# Substitutions in a minibinder against an SHSP domain-containing protein

The target was an SHSP domain-containing protein from Mesangiospermae.

Target sequence: FREDSMVIDVGEPADWVKINVRQTKECFEIYALVPGLLREEVHVQSDPAGRLVITGDPDQPDNPWGITAFKKVINLPLRIDPHQTSAVVTLHGQLFVRAPFGHPDM

Starting binder sequence: SPALRRVLVELAKALARSGLSPEDAEIFFQVLAIDAERFFERAARMSPAQVRETLRRIEALGRRRYRGSRAKRRVYLEFVKLMRRQ

Backbone model:
């Protein structure tokens, strides 16, 4: 798994969001624990340069778990294909992102 | 912390009897363990009245969020009960 140095908080730190990045032969796999958020409260954006952005936007601003809005930028070391990138939030707390490698000469 | 450890042990037991698949139970355990850790860290800086109100709001949140899953709602409410006992 990659180290936290590729993961940057924009704004307030969100240390409760646990992110693990795995590189396979064909893709990056990003596992993020996003406690207390529903699927519609989590958003993923990416670009071909390997920048992956995960945002959490809780519906209630005074969440009793202390869950606040967060923005995590993950700087992946290789190009990716955003059109093939997929994200799913399972069971109210795990986000899985699969980001296939892009073509460096395209 | 001993309180966090006791809560997590009992949470694992509740999940084992919940009827959730092993995969679903594992993910739910991991998510709730983070919540428990954050709760105890925050609670150390709260008055007893603030802790009681926070736990009331945590319970209400779970009743809304898990309306669609009796198994998850039962586990969550047991989890809140365990935290109250600490």
């Amino acid at each position: 798994f990659r180290e936290d140095s590729m993961v940057i908080d924009v704004g307030e730190p969100a240390d409760w969001v646990k992110i693990n990045v795995r590189q396979t032969k064909e893709c990056f796999e990003i596992y993020a624990l996003v406690p207390g958020l529903l699927r519609e409260e989590v958003h993923v954006q990416s670009d071909p340069a390997g920048r992956l952005v995960i945002t959490g936007d809780p519906d209630q601003p005074d969440n009793p778990w202390g869950i606040t809005a967060f923005k995590k930028v993950i700087n992946l070391p290789l190009r990716i294909d955003p059109h093939q990138t997929s994200a799913v939030v399972t069971l109210h707390g795990q986000l899985f992102v699969r980001a296939p490698f892009g073509h460096p000469d395209m | 912390s001993p309180a966090l450890r006791r809560v997590l042990v009992e949470l694992a037991k509740a999940l084992a009897r919940s009827g959730l698949s092993p995969e679903d139970a594992e993910i739910f355990f991991q998510v709730l363990a983070i919540d428990a850790e954050r709760f105890f860290e925050r609670a150390a800086r709260m008055s007893p009245a603030q802790v009681r109100e926070t736990l009331r709001r945590i319970e209400a949140l779970g009743r809304r969020r898990y309306r669609g899953s009796r198994a998850k709602r039962r586990v969550y409410l047991e989890f809140v009960k365990l935290m109250r006992r600490q």

All structures and binding effects described here were predicted by computation, not measured.

## R57Y

The first design, R57Y in the binder's third helix, was predicted to impair binding severely. The arginine had formed a salt bridge with target D62, hydrogen-bonded to its backbone and rested against target P64. The tyrosine variant had no reliable pose, so the cause was uncertain, though a rigid ring may fit poorly beside this loop. The parent sequence was kept.

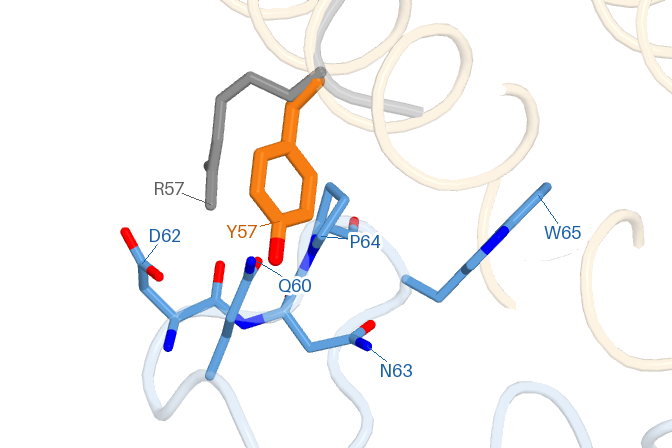
R57Y laid onto the earlier design's pose near target D62, P64 and W65, with the old side chain gray, the new one orange and target residues blue. In every panel, a dashed line is a polar contact in that particular model; the text counts only contacts that most of the models share.

## K72L

For K72L, in the fourth helix, the predicted effect was strongly positive. Lysine had touched target L91, whereas leucine lay against both L91 and H92, and binder Y66 also gained contact with L91. An uncharged, hydrophobic side chain probably suited this patch better. This design became the parent sequence.

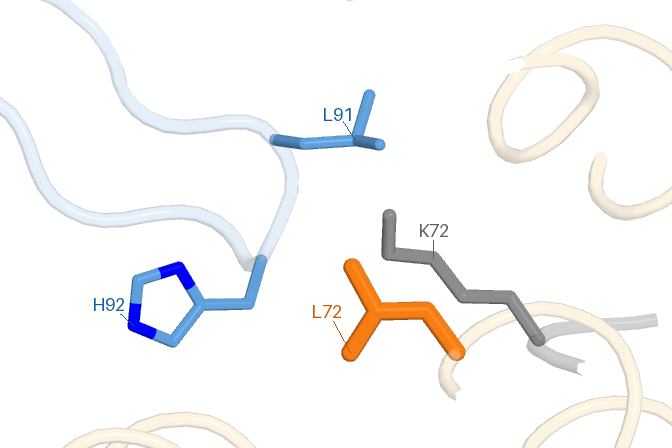
K72L beside target L91 and H92.

## L61E

L61E, in the third helix, left predicted binding about the same. Leucine had only grazed target P64 and W65, and glutamate brushed these and G36, perhaps too lightly for its charge to matter. Binder Y76 lost its hydrogen bond to target W65 without evident cost. The substitution was not kept.

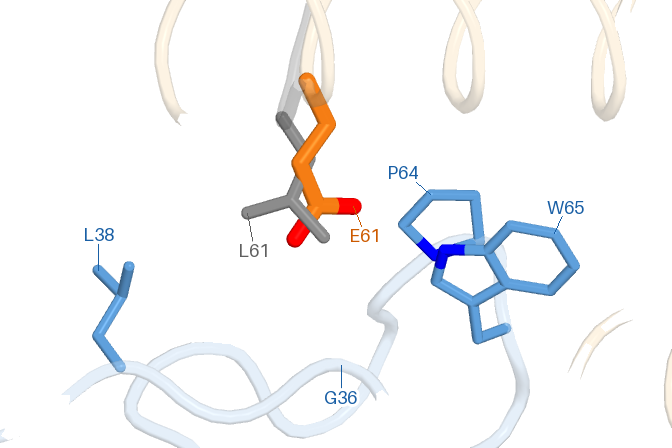
L61E near target G36, L38, P64 and W65.

## S69N

The predicted effect of S69N, in a binder loop, was neutral. Both small polar side chains made only glancing contact with target L91, suggesting a peripheral position. Serine stayed.

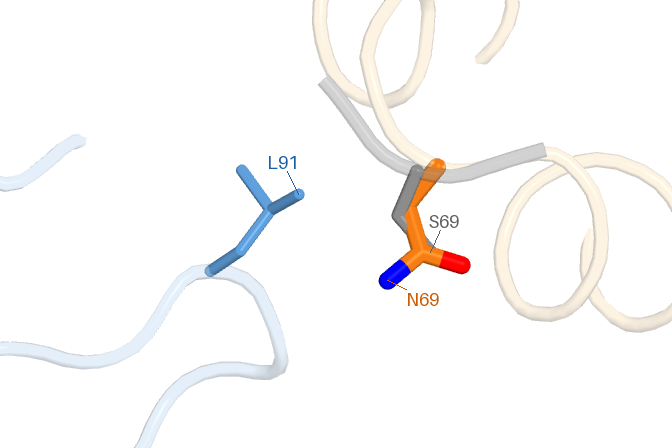
S69N near target L91.

## D35L

D35L, in the second helix, was predicted to improve binding. Aspartate had contacted only target W65, while leucine also reached P35, G36 and I67. This largely nonpolar surface probably favored a hydrocarbon side chain over a carboxylate, which is costly to remove from water. The substitution joined K72L in the parent sequence.

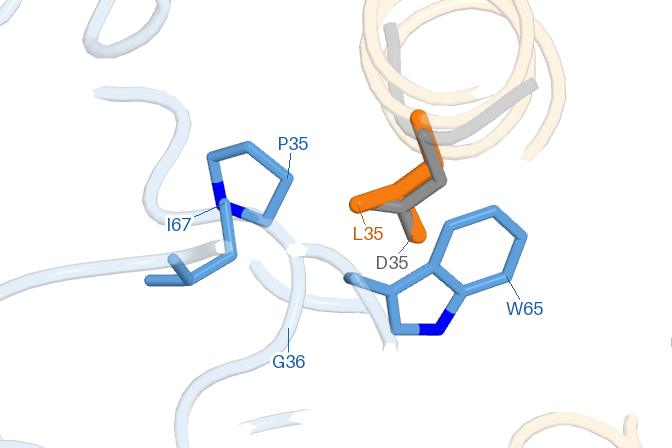
D35L among target P35, G36, W65 and I67.

## I58M

With I58M, in the third helix, the predicted effect was positive. Methionine met the same target residues as isoleucine, P64 and W65. Around it, binder T54 gained contact with P64 and binder L61 with W65, while binder F39 and F79 lost W65 and binder I34 lost target K18. The flexible, unbranched chain may have let the target loop settle better, though these mixed changes gave no clear explanation. I58M was carried forward.

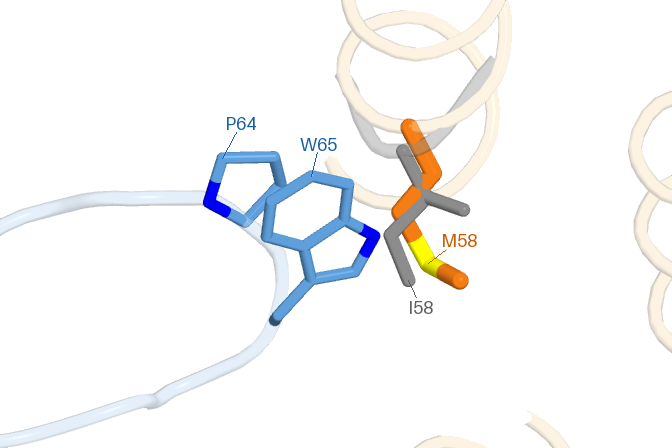
I58M against target P64 and W65.

## L61F

L61F was predicted to impair binding. Leucine now sat against target P64 and W65; phenylalanine kept W65 but traded P64 for G36, L37 and L38. Binder L35 lost target I67, and the hydrogen bonds from binder R65 to the target G36 backbone and from binder Y76 to target W65 disappeared. Despite some new contacts elsewhere, the ring seemed to crowd its neighbors. Leucine was retained.

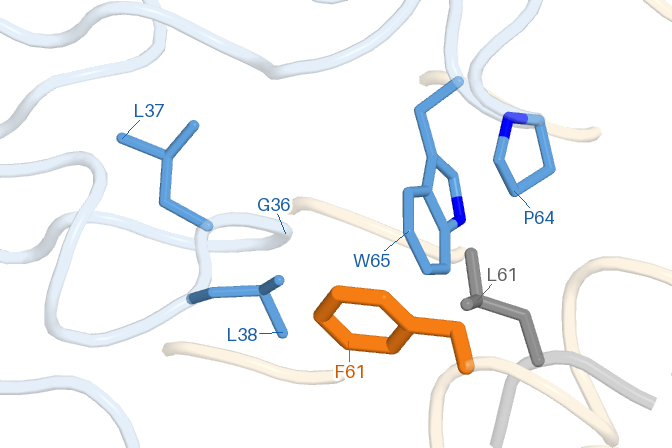
L61F among target G36, L37, L38, P64 and W65.

## R42S

R42S, in the second helix, had little predicted effect on binding. Arginine had hydrogen-bonded to the backbone of target P64 and touched G66, while serine made no lasting contact. Those interactions were apparently dispensable, perhaps because water could replace them. The parent sequence was unchanged.

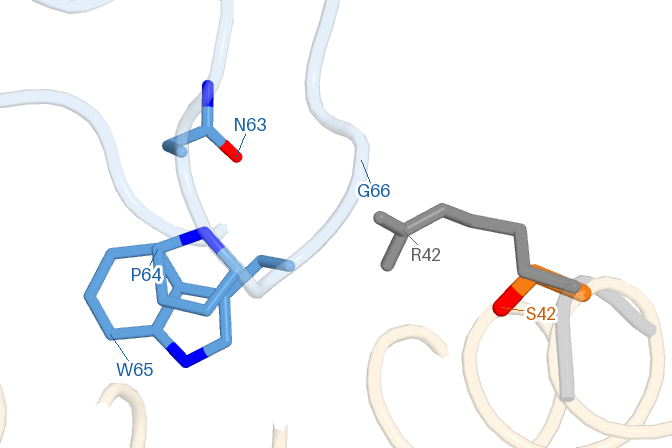
R42S near target N63, P64, W65 and G66.

## D24T

Predicted binding was essentially unchanged by D24T, also in the second helix. Threonine kept aspartate's contact with target H92 but not its hydrogen bond, suggesting that this bond contributed little. Aspartate remained.

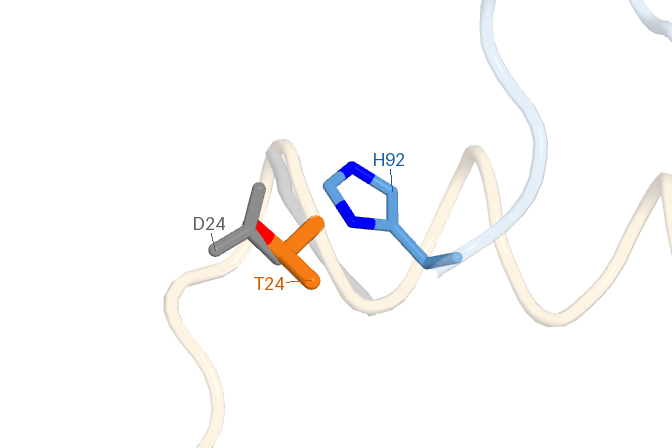
D24T beside target H92.

## R57S

For R57S, the predicted effect was negligible. In this parent sequence, arginine hydrogen-bonded to the backbone of target D62 and touched P64; serine kept only the P64 contact. Arginine thus appeared unnecessary here, which pointed to tyrosine's bulk or shape as the earlier problem, although the parent sequences differed. Serine was not adopted.

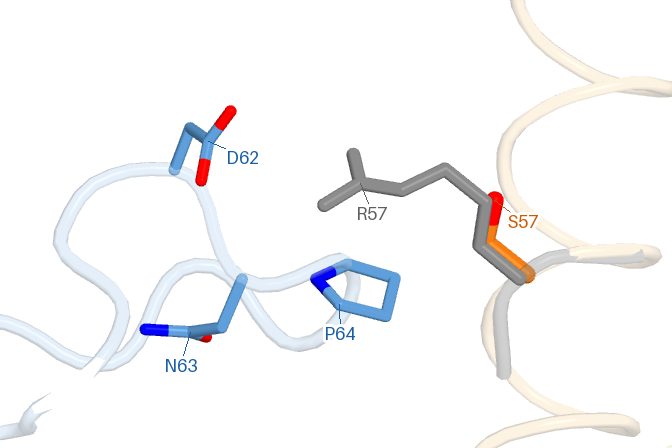
R57S near target D62, N63 and P64.

## L35F

L35F was predicted neither to improve nor to impair binding appreciably. Phenylalanine preserved leucine's contacts with target P35, W65 and I67 and added G36, while binder I34 lost target L33. The site seemed to accept a larger hydrophobic group without rewarding it, and leucine stayed.

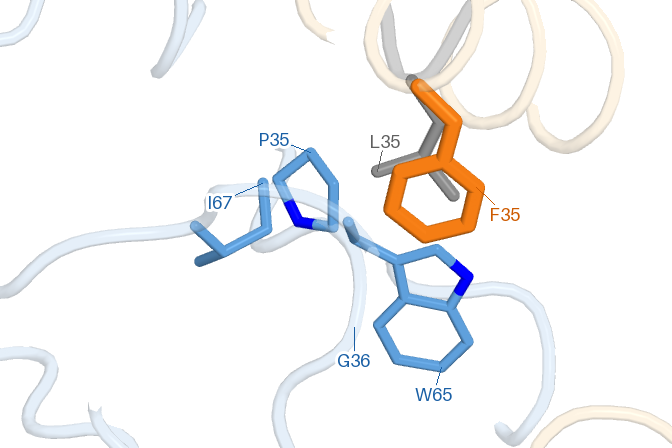
L35F among target P35, G36, W65 and I67.

## L72R

The predicted effect of L72R was strongly negative. Arginine replaced leucine's packing against target L91 and H92 with a hydrogen bond to H92. Binder V31 gained contact with H92, but binder D24 lost its hold on it. Together with the original lysine, this suggested that a long, positively charged side chain was a poor substitute for nonpolar packing here. The design was set aside.

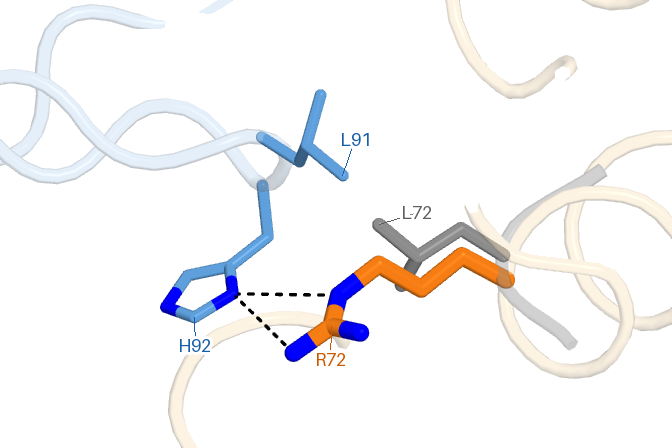
L72R beside target L91 and H92.

## V31I

V31I, in the second helix, made no real difference to predicted binding. Isoleucine kept valine's contacts with target P35 and G93 and extended to L33. The extra carbon apparently fitted but added little, so valine was kept.

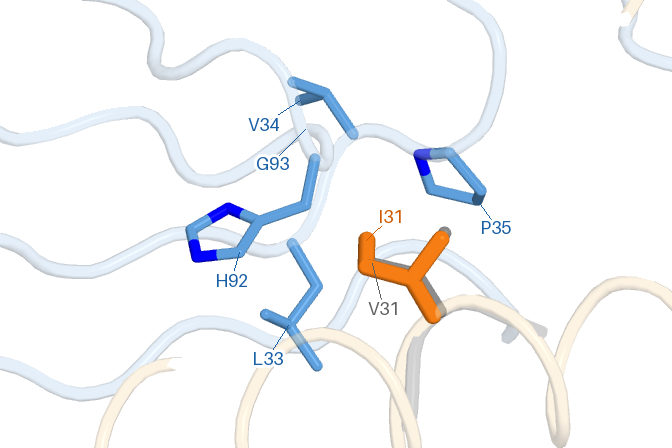
V31I near target L33, P35 and G93.

## I34Y

One helical turn along, I34Y had a neutral predicted effect. Tyrosine retained isoleucine's contacts with target W16 and P35 but exchanged L33 for I67, while binder R38 shifted its packing from target W16 to G66. These gains and losses may have canceled out. The parent sequence stood.

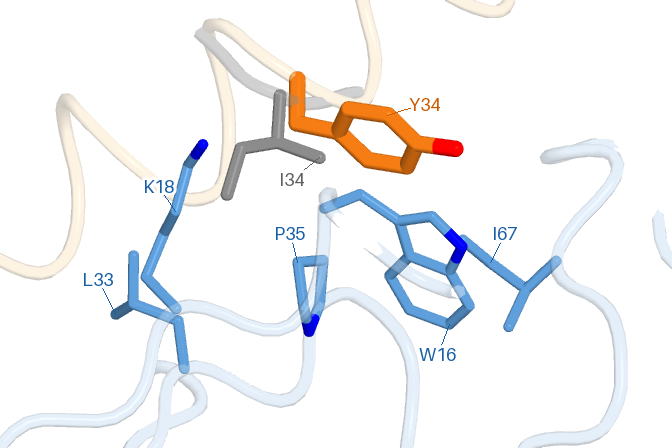
I34Y among target W16, L33, P35 and I67.

## L61W

For L61W, the predicted effect was negative. Tryptophan kept leucine's contacts with target P64 and W65 and added G36, L37 and L38. As with phenylalanine, neighbors gained some contacts, but binder L35 lost target I67 and binder R65 and Y76 lost their hydrogen bonds. The Y76 bond had also gone in the neutral L61E design, so broader crowding by the ring was the likelier cause. Leucine again remained.

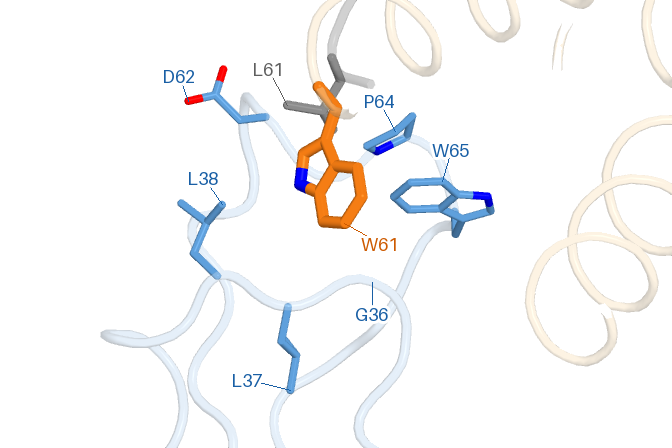
L61W among target G36, L37, L38, P64 and W65.

## L35E

L35E was predicted to impair binding. Glutamate still touched target P35 and W65 and formed hydrogen bonds to W65 and the G36 backbone. However, it lost target I67, and binder Y76 no longer packed against W65. As the original aspartate had suggested, a carboxylate seemed ill suited to this nonpolar site, even with hydrogen-bond partners. The substitution was dropped.

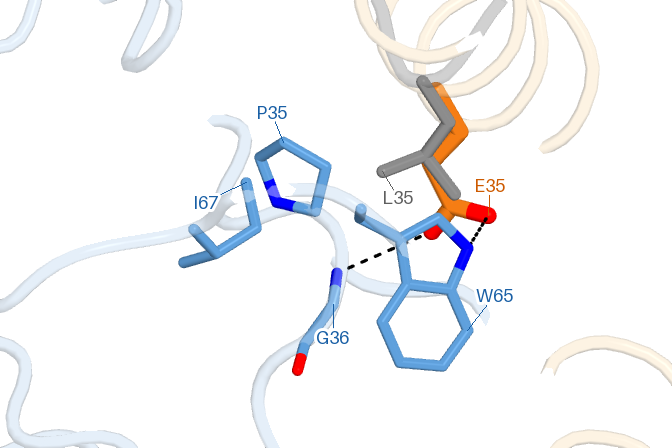
L35E among target P35, G36, W65 and I67.

## The final design

The best design combined K72L, D35L and I58M. It had a confidently modelled interface, and its predicted binding was far better than that of the starting binder.

Final binder sequence: SPALRRVLVELAKALARSGLSPEDAEIFFQVLAILAERFFERAARMSPAQVRETLRRMEALGRRRYRGSRALRRVYLEFVKLMRRQ

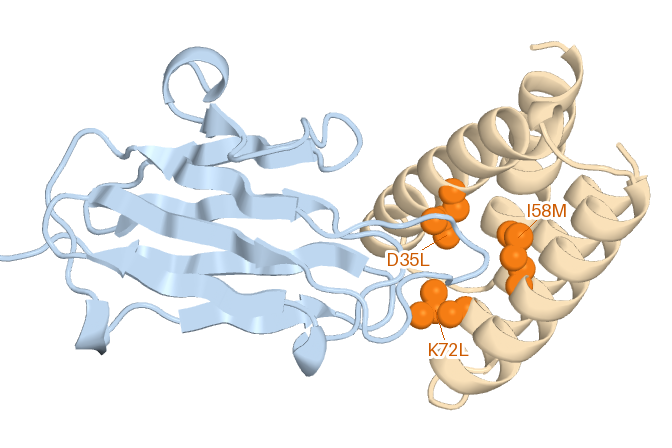
The whole final complex, with the target pale blue, the binder pale orange and the side chains that differ from the start shown as orange spheres.

## What the predictions favored

The predictions favored hydrophobic side chains at three binder positions. Leucine at 72 covered target L91 and H92. Leucine at 35, or about equally phenylalanine, lay against target P35, W65 and I67. Methionine at 58 outperformed isoleucine against target P64 and W65. Binder V31 and I34 added nonpolar contact around target P35, but enlarging either brought no gain.

Polar contacts appeared less important: the hydrogen bonds of binder D24, R42 and R57 could each be removed with little predicted effect, though their joint removal was not tried. The predictions argued against lysine or arginine at binder position 72, acidic residues at 35, tyrosine at 57 and large aromatic rings at 61. Overall, they favored covering the target's nonpolar patches with side chains that left their neighbors room.